# Side-chain replacements in an antibody Fv against a HicA family toxin

The target was a type II toxin-antitoxin system HicA family toxin.

Target sequence: MRLTPVSRSDLIERLRVLGWQGPFPGRKHQHMAKGNIQLTIPNPHGGREIGVNLLQIILKEAGISRDEWLSRR

Starting Fv, numbered sequentially along each chain: VH: EVQLVQSGAEVKKPGASVKVSCKASGYTFTSYTIHWVRQAPGQGLEWIGGILIEYEALVYRRKFQGRVTMTADTSTSTVYMELSSLRSEDTAVYYCARRADNGGLDVWGQGTLVTVSS VL: DVQVTQSPSSLSASVGDRVTITCRSSQSLLNSDGKNLLSWYLHKPGKAPQLLIYEASSRASGVPDRFSGSGSGTDFTLTISSLQPEDFATYYCMQYYGSPQTFGQGTKVEIK

Here is the predicted structure of the unmutated complex.
Amino acid sequence: MRLTPVSRSDLIERLRVLGWQGPFPGRKHQHMAKGNIQLTIPNPHGGREIGVNLLQIILKEAGISRDEWLSRR
Amino acid sequence: EVQLVQSGAEVKKPGASVKVSCKASGYTFTSYTIHWVRQAPGQGLEWIGGILIEYEALVYRRKFQGRVTMTADTSTSTVYMELSSLRSEDTAVYYCARRADNGGLDVWGQGTLVTVSS
Amino acid sequence: DVQVTQSPSSLSASVGDRVTITCRSSQSLLNSDGKNLLSWYLHKPGKAPQLLIYEASSRASGVPDRFSGSGSGTDFTLTISSLQPEDFATYYCMQYYGSPQTFGQGTKVEIK
């Protein structure tokens, strides 16, 4: 199954399902954490969804596989 | 030609902060992430974190929580890394590097020596 | 964290030698697309690191074909088929499957 855009709130909730903690307050952006990594949660202009390209980058940099993200059987 | 050019060497005392710049040229600045990697004397390479420039999002190693900030200025195509509450262990050469679509860090800055001494 | 460990830590070699460096990961680096998320870098004192290999076996642009990468899952190898004077350097593997991304401790290749 291919990645689809997600809302900011859906990103946060899916990260929580994957064991990420947060969101925590930050200067401009909220943060989430898992293990030895922190991730700033993006805030797209105009309240737009997080598109597939940004989502792919986030998942890669956060160490989350596409299968983990899409895990629905 | 794709280039990353870093600011010059810094000498700091413990407890101070340092801000290293990394100016990009030759490519669409906002389309790639920029990462910071350091090498302390006699040590290997250590990844610090990265910035997703267009969306002002950071991913970084938790050991730097509260001490590291990365920012970008799109008008000058420049990324900055600021490290605060410096300790002698932070003495290192700091590199910025661009992540290519294939996942490799394909373009590197020349490095910036930061020396923290009493 | 996903850790990668290189072997050997250093080696001495002559120009023309075949050199092999290994990198072992604490977890599989093979993603669901069938790509091994491991890269190799060359680093000389006073110079920036240089990308040699990405996705375990793909040569980066401009890298001579004497450099090759192989392996899958947890065990990876960088091979230099015929060592040149400019190849005396420290070599690092890096995994980018997990976060944080981590480098091996490095392998110093010295002139004999």

All structures came from modelling, and every effect on binding was predicted from them rather than measured.

## Variant 1: light-chain serine 32 to arginine

Light-chain Ser32, in CDR-L1, grazed target Arg66 and Asp67. In the arginine variant, predicted recognition of the target was essentially unchanged. Arg32 rested against target Asp67 and formed a salt bridge with it, but the cost of desolvating and ordering a long side chain may have offset that attraction. The starting Fv remained the working design.

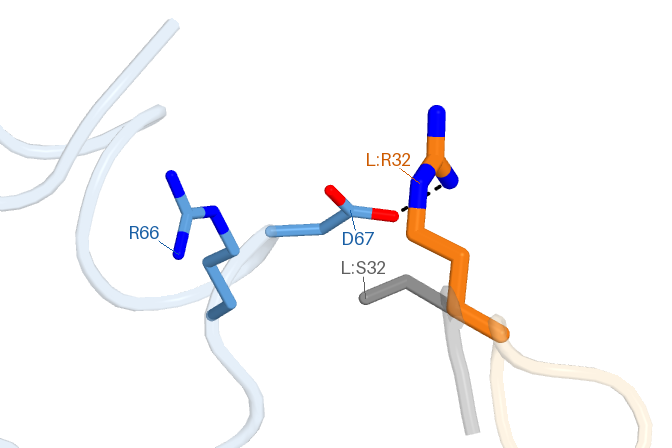
Light-chain serine 32 (gray) to arginine (orange), with target Arg66 and Asp67 (blue). In every panel, a dashed line is a polar contact in that particular model; the text goes by what most predictions agree on, which may be fewer bonds.

## Variant 2: heavy-chain valine 59 to asparagine

Heavy-chain Val59, in CDR-H2, lay against target Ile37 and Glu61. Asparagine, compared with the working design, produced far looser predicted binding. The complex could not be modelled with confidence, leaving no contacts to interpret. A polar amide was probably a poor substitute for a hydrophobic group beside target Ile37. Valine stayed.

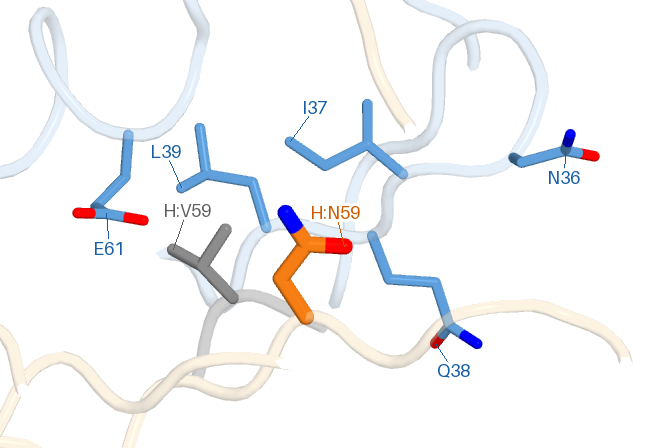
Heavy-chain valine 59 to asparagine, with target Asn36, Ile37, Gln38, Leu39 and Glu61.

## Variant 3: heavy-chain leucine 52 to arginine

Heavy-chain Leu52, in CDR-H2, contacted Ile57 on a target helix. Predicted binding by the arginine variant trailed that of the working design. No reliable placement on the target emerged, plausibly because a charged group did not suit this hydrophobic surface. The replacement was dropped.

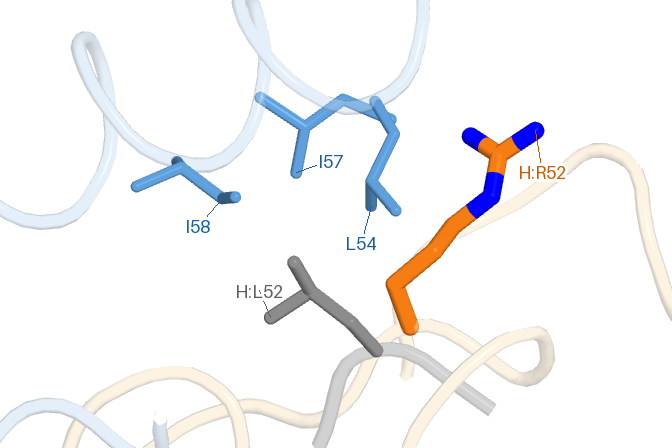
Heavy-chain leucine 52 to arginine, with target Leu54, Ile57 and Ile58.

## Variant 4: heavy-chain leucine 52 to isoleucine

The same leucine, whose one packing partner was target Ile57, was changed to its isomer. Once isoleucine was in place, the Fv was predicted to bind more tightly. Ile52 reached target Leu54, Ile57 and Ile58, suggesting that a branch nearer the backbone fitted this helix face better. This variant became the working design.

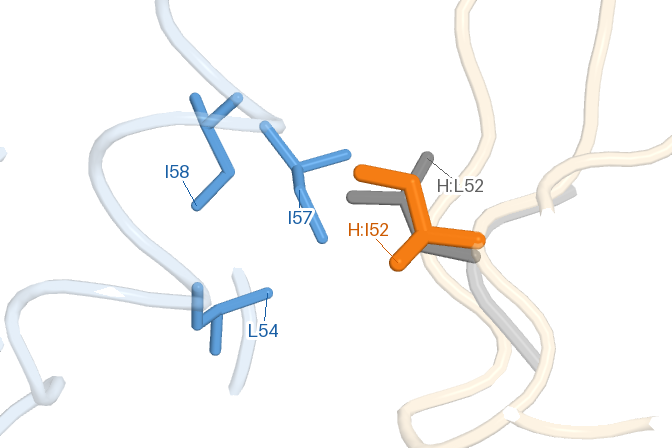
Heavy-chain leucine 52 to isoleucine, with target Leu54, Ile57 and Ile58.

## Variant 5: heavy-chain threonine 33 to serine

Heavy-chain Thr33, in CDR-H1, made only glancing contact with target Ile57 and Glu61. Here serine lowered predicted binding. Ser33 hydrogen-bonded to target Glu61, and heavy-chain Ile52 gained contact with that glutamate, so the contacts did not explain the decline. The lost methyl group may have supported local packing. Threonine was retained.

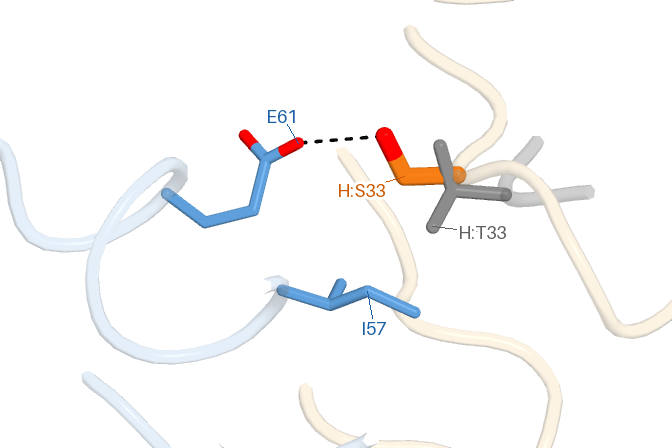
Heavy-chain threonine 33 to serine, with target Ile57 and Glu61.

## Variant 6: light-chain glutamine 101 to leucine

Light-chain Gln101, in CDR-L3, hydrogen-bonded to target Glu61. Versus the working design, the leucine variant was predicted to bind better, although Leu101 had no consistent target contact. Heavy-chain Thr33 and Ile52 now pressed against target Glu61, while heavy-chain Arg99 approached the similarly charged target Lys60 and light-chain Pro100 lost its contact with target Asn36. The benefit was probably indirect, perhaps from the heavy chain settling closer around the glutamate. Leucine was carried forward.

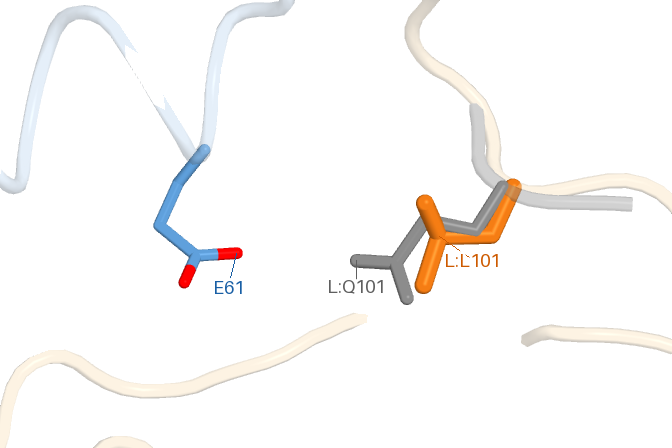
Light-chain glutamine 101 to leucine, with target Glu61.

## Variant 7: light-chain glycine 98 to proline

Light-chain Gly98, in CDR-L3, brushed target Gly63. In the proline variant, predicted recognition was poorer. Pro98 kept that faint contact, but packing was lost between light-chain Ser99 and target Ala62 and between heavy-chain Arg99 and target Glu61. Arg99 also drew away from target Lys60, while light-chain Asp33 neared the likewise negative target Asp67. Proline's restricted backbone may have shifted the loop and its neighbours. Glycine stayed.

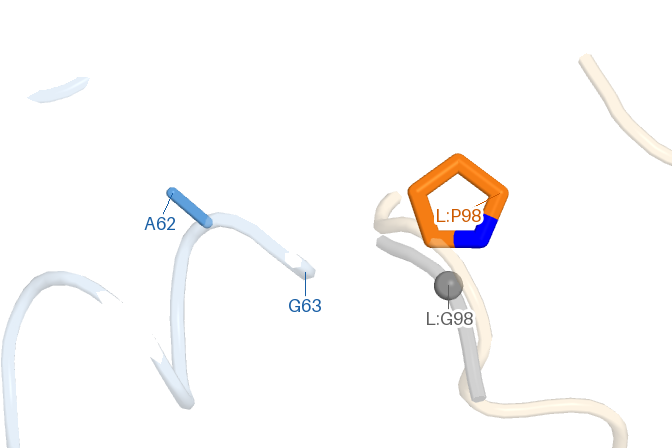
Light-chain glycine 98 to proline, with target Ala62 and Gly63.

## Variant 8: heavy-chain leucine 58 to isoleucine

Heavy-chain Leu58, in CDR-H2, leaned on Thr40 in a target strand and hydrogen-bonded to it through its own backbone. Isoleucine, compared with the working design, produced roughly equivalent predicted binding. The packing disappeared but the hydrogen bonds survived, suggesting that the backbone mattered most here. Leucine was kept.

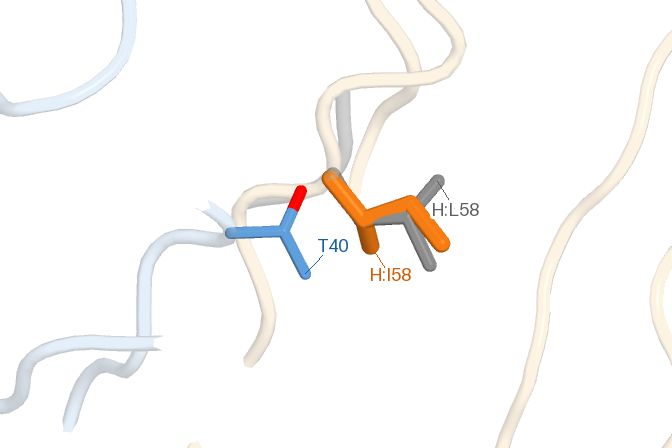
Heavy-chain leucine 58 to isoleucine, with target Thr40.

## Variant 9: light-chain tyrosine 97 to asparagine

Light-chain Tyr97, in CDR-L3, only just reached target Gly63. Predicted binding by the asparagine variant resembled that of the working design. Asn97 made the same marginal contact, so the aromatic ring apparently contributed little to the interface. The replacement was not taken up.

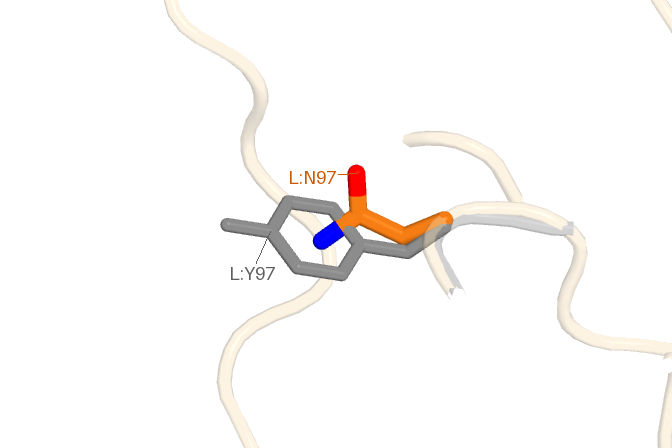
Light-chain tyrosine 97 to asparagine, with no target residue near enough to be drawn.

## Variant 10: heavy-chain glycine 103 to glutamine

Heavy-chain Gly103, in CDR-H3, lightly touched target Lys60. Once glutamine was introduced, the Fv was expected to bind more tightly. Gln103 found no lasting partner on the target, but heavy-chain Asp101 gained a salt bridge with target Lys60. Replacing the flexible glycine may have favored a loop shape that brought these charges together. Glutamine joined the working design.

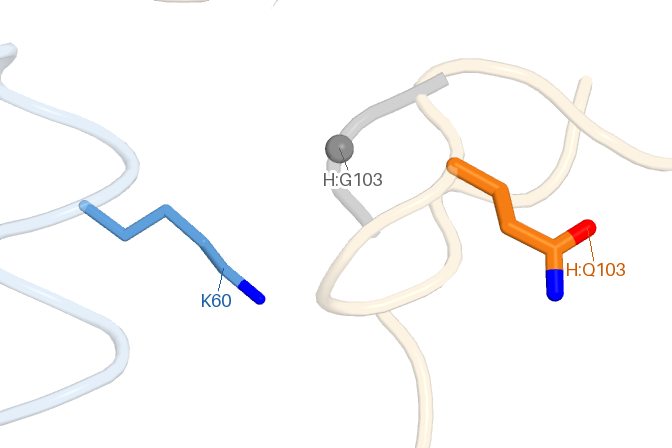
Heavy-chain glycine 103 to glutamine, with target Lys60.

## Variant 11: light-chain glycine 98 to leucine

Light-chain Gly98 still skimmed target Gly63. Here leucine lowered predicted binding sharply. Leu98 packed against target Gly63, while light-chain Ser99 lost contact with target Ala62, as it had with proline. Both results suggested that this loop needed glycine's small size or backbone freedom to seat the neighbouring serine. Glycine was retained.

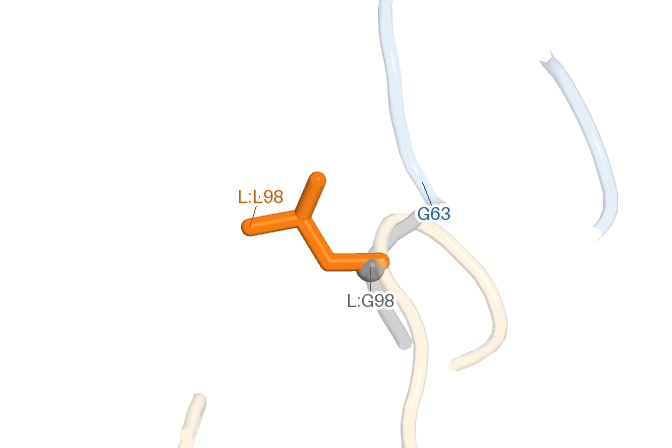
Light-chain glycine 98 to leucine, with target Gly63.

## Variant 12: heavy-chain isoleucine 52 to leucine

Heavy-chain Ile52 by now contacted target Ile57, Ile58 and Glu61. Versus the working design, the return to leucine was predicted to bind worse. Leu52 reached only target Ile57, and heavy-chain Leu58 lost its packing against target Thr40. Isoleucine's apparent advantage in shape thus persisted after the intervening replacements, and it stayed.

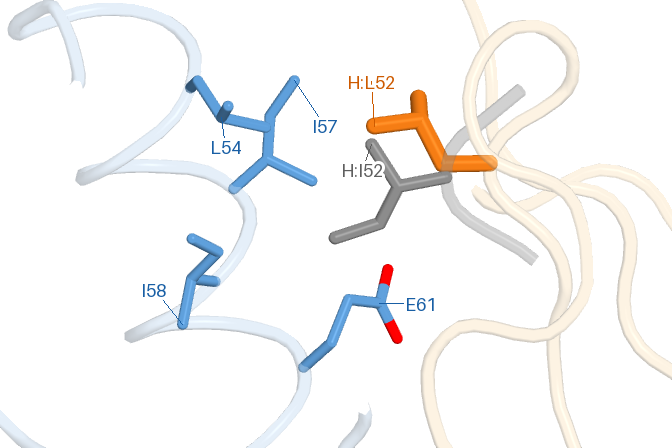
Heavy-chain isoleucine 52 to leucine, with target Leu54, Ile57, Ile58 and Glu61.

## Variant 13: heavy-chain alanine 57 to isoleucine

Heavy-chain Ala57, in CDR-H2, made scant contact with target Thr40. In the isoleucine variant, predicted recognition of the target was better. The new side chain nestled against target Pro42, Leu54 and Ile58, probably covering hydrophobic surface that alanine was too short to reach. This variant became the working design.

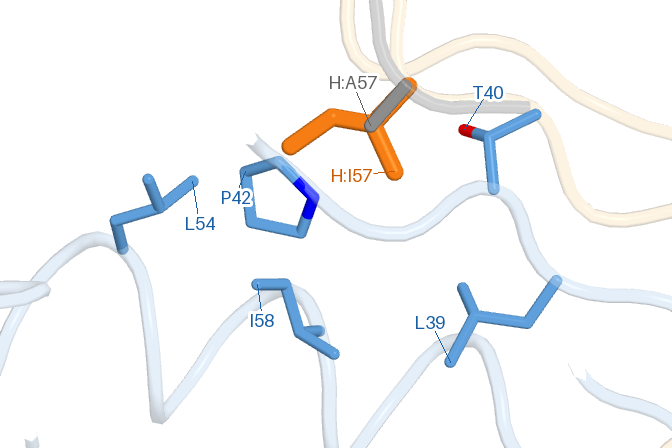
Heavy-chain alanine 57 to isoleucine, with target Leu39, Thr40, Pro42, Leu54 and Ile58.

## Variant 14: heavy-chain isoleucine 52 to tyrosine

Heavy-chain Ile52 sat against target Ile57, Ile58 and Glu61. Tyrosine, compared with the working design, produced looser predicted binding. Tyr52 contacted target Leu54 and Ile57, while heavy-chain Ile57, Leu58 and Arg62 lost packing against target Ile58, Thr40 and Gln38, respectively. The bulky ring may have wedged this stretch of the heavy chain away from the target. Isoleucine was kept.

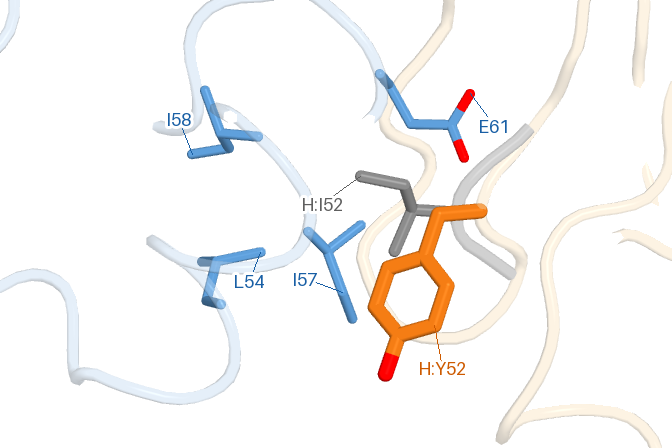
Heavy-chain isoleucine 52 to tyrosine, with target Leu54, Ile57, Ile58 and Glu61.

## Variant 15: light-chain serine 32 to threonine

Light-chain Ser32 lay just within reach of target Asp67. Predicted binding by the threonine variant resembled that of the working design. Thr32 touched the aspartate just as faintly, and its extra methyl group probably had little surface to bury. Serine remained.

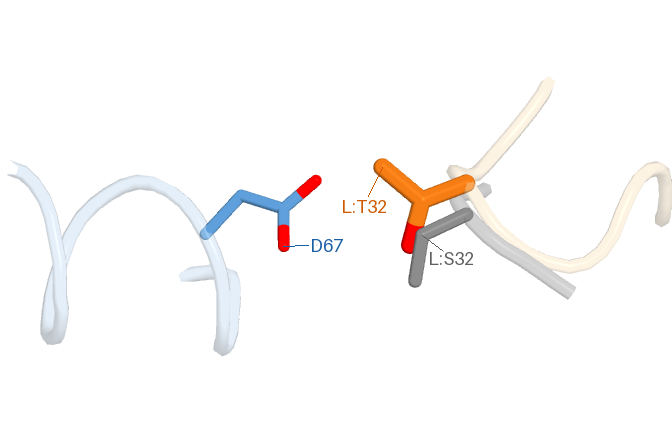
Light-chain serine 32 to threonine, with target Asp67.

## Variant 16: light-chain serine 32 to arginine

Light-chain Ser32, still grazing target Asp67, was changed to arginine in the updated working design. With arginine in place, the Fv was predicted to bind about as before. Arg32 again packed against target Asp67 and formed a salt bridge, suggesting that this peripheral charge pair offered little net gain in either setting. It was not carried forward.

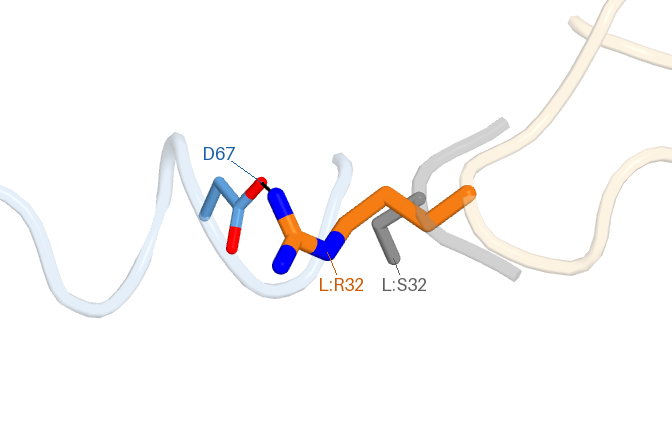
Light-chain serine 32 to arginine, with target Asp67.

## The final design and what the predictions favored

The best design carried heavy-chain leucine 52 to isoleucine, alanine 57 to isoleucine and glycine 103 to glutamine, together with light-chain glutamine 101 to leucine. Its predicted binding was far better than that of the starting Fv, and its interface was modelled with confidence.

Final Fv: VH: EVQLVQSGAEVKKPGASVKVSCKASGYTFTSYTIHWVRQAPGQGLEWIGGIIIEYEILVYRRKFQGRVTMTADTSTSTVYMELSSLRSEDTAVYYCARRADNQGLDVWGQGTLVTVSS VL: DVQVTQSPSSLSASVGDRVTITCRSSQSLLNSDGKNLLSWYLHKPGKAPQLLIYEASSRASGVPDRFSGSGSGTDFTLTISSLQPEDFATYYCMQYYGSPLTFGQGTKVEIK

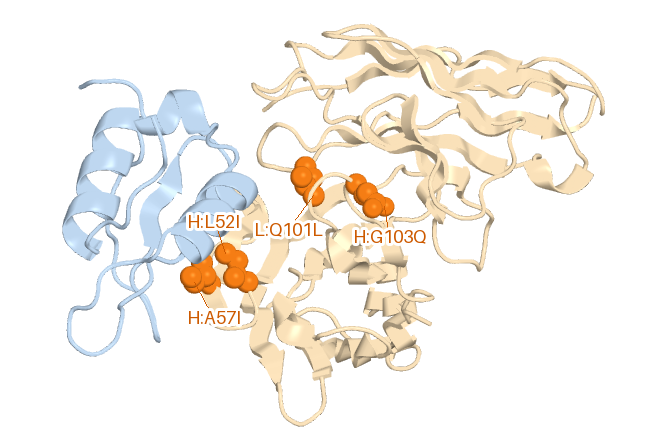
The final complex, with the target pale blue, the Fv pale orange and side chains that differ from the start as orange spheres.

The predictions favored branched aliphatic side chains in CDR-H2. Isoleucines at heavy-chain positions 52 and 57 together covered target Pro42, Leu54, Ile57 and Ile58, with heavy-chain Tyr55 also meeting target Leu54. Alongside them, the backbones of heavy-chain Leu58, Tyr60 and Arg62 paired with those of target Thr40, Gln38 and Asn36.

Target Glu61 was the polar centre of the favored interface. It took hydrogen bonds from heavy-chain Thr33 and His35, a salt bridge from heavy-chain Arg99 and packing from heavy-chain Ile52 and Val59, while light-chain Ser99 bonded to its backbone. Heavy-chain Asp101 supplied a negative partner for target Lys60. Light-chain Leu101 and heavy-chain Gln103 were preferred without steady target contacts, probably because they positioned other residues.

Extra contact at light-chain position 32 brought no clear predicted gain. The predictions favored keeping heavy-chain Thr33 over serine and light-chain Gly98 over proline or leucine, and avoiding asparagine at heavy-chain position 59 and arginine, tyrosine or even leucine at heavy-chain position 52.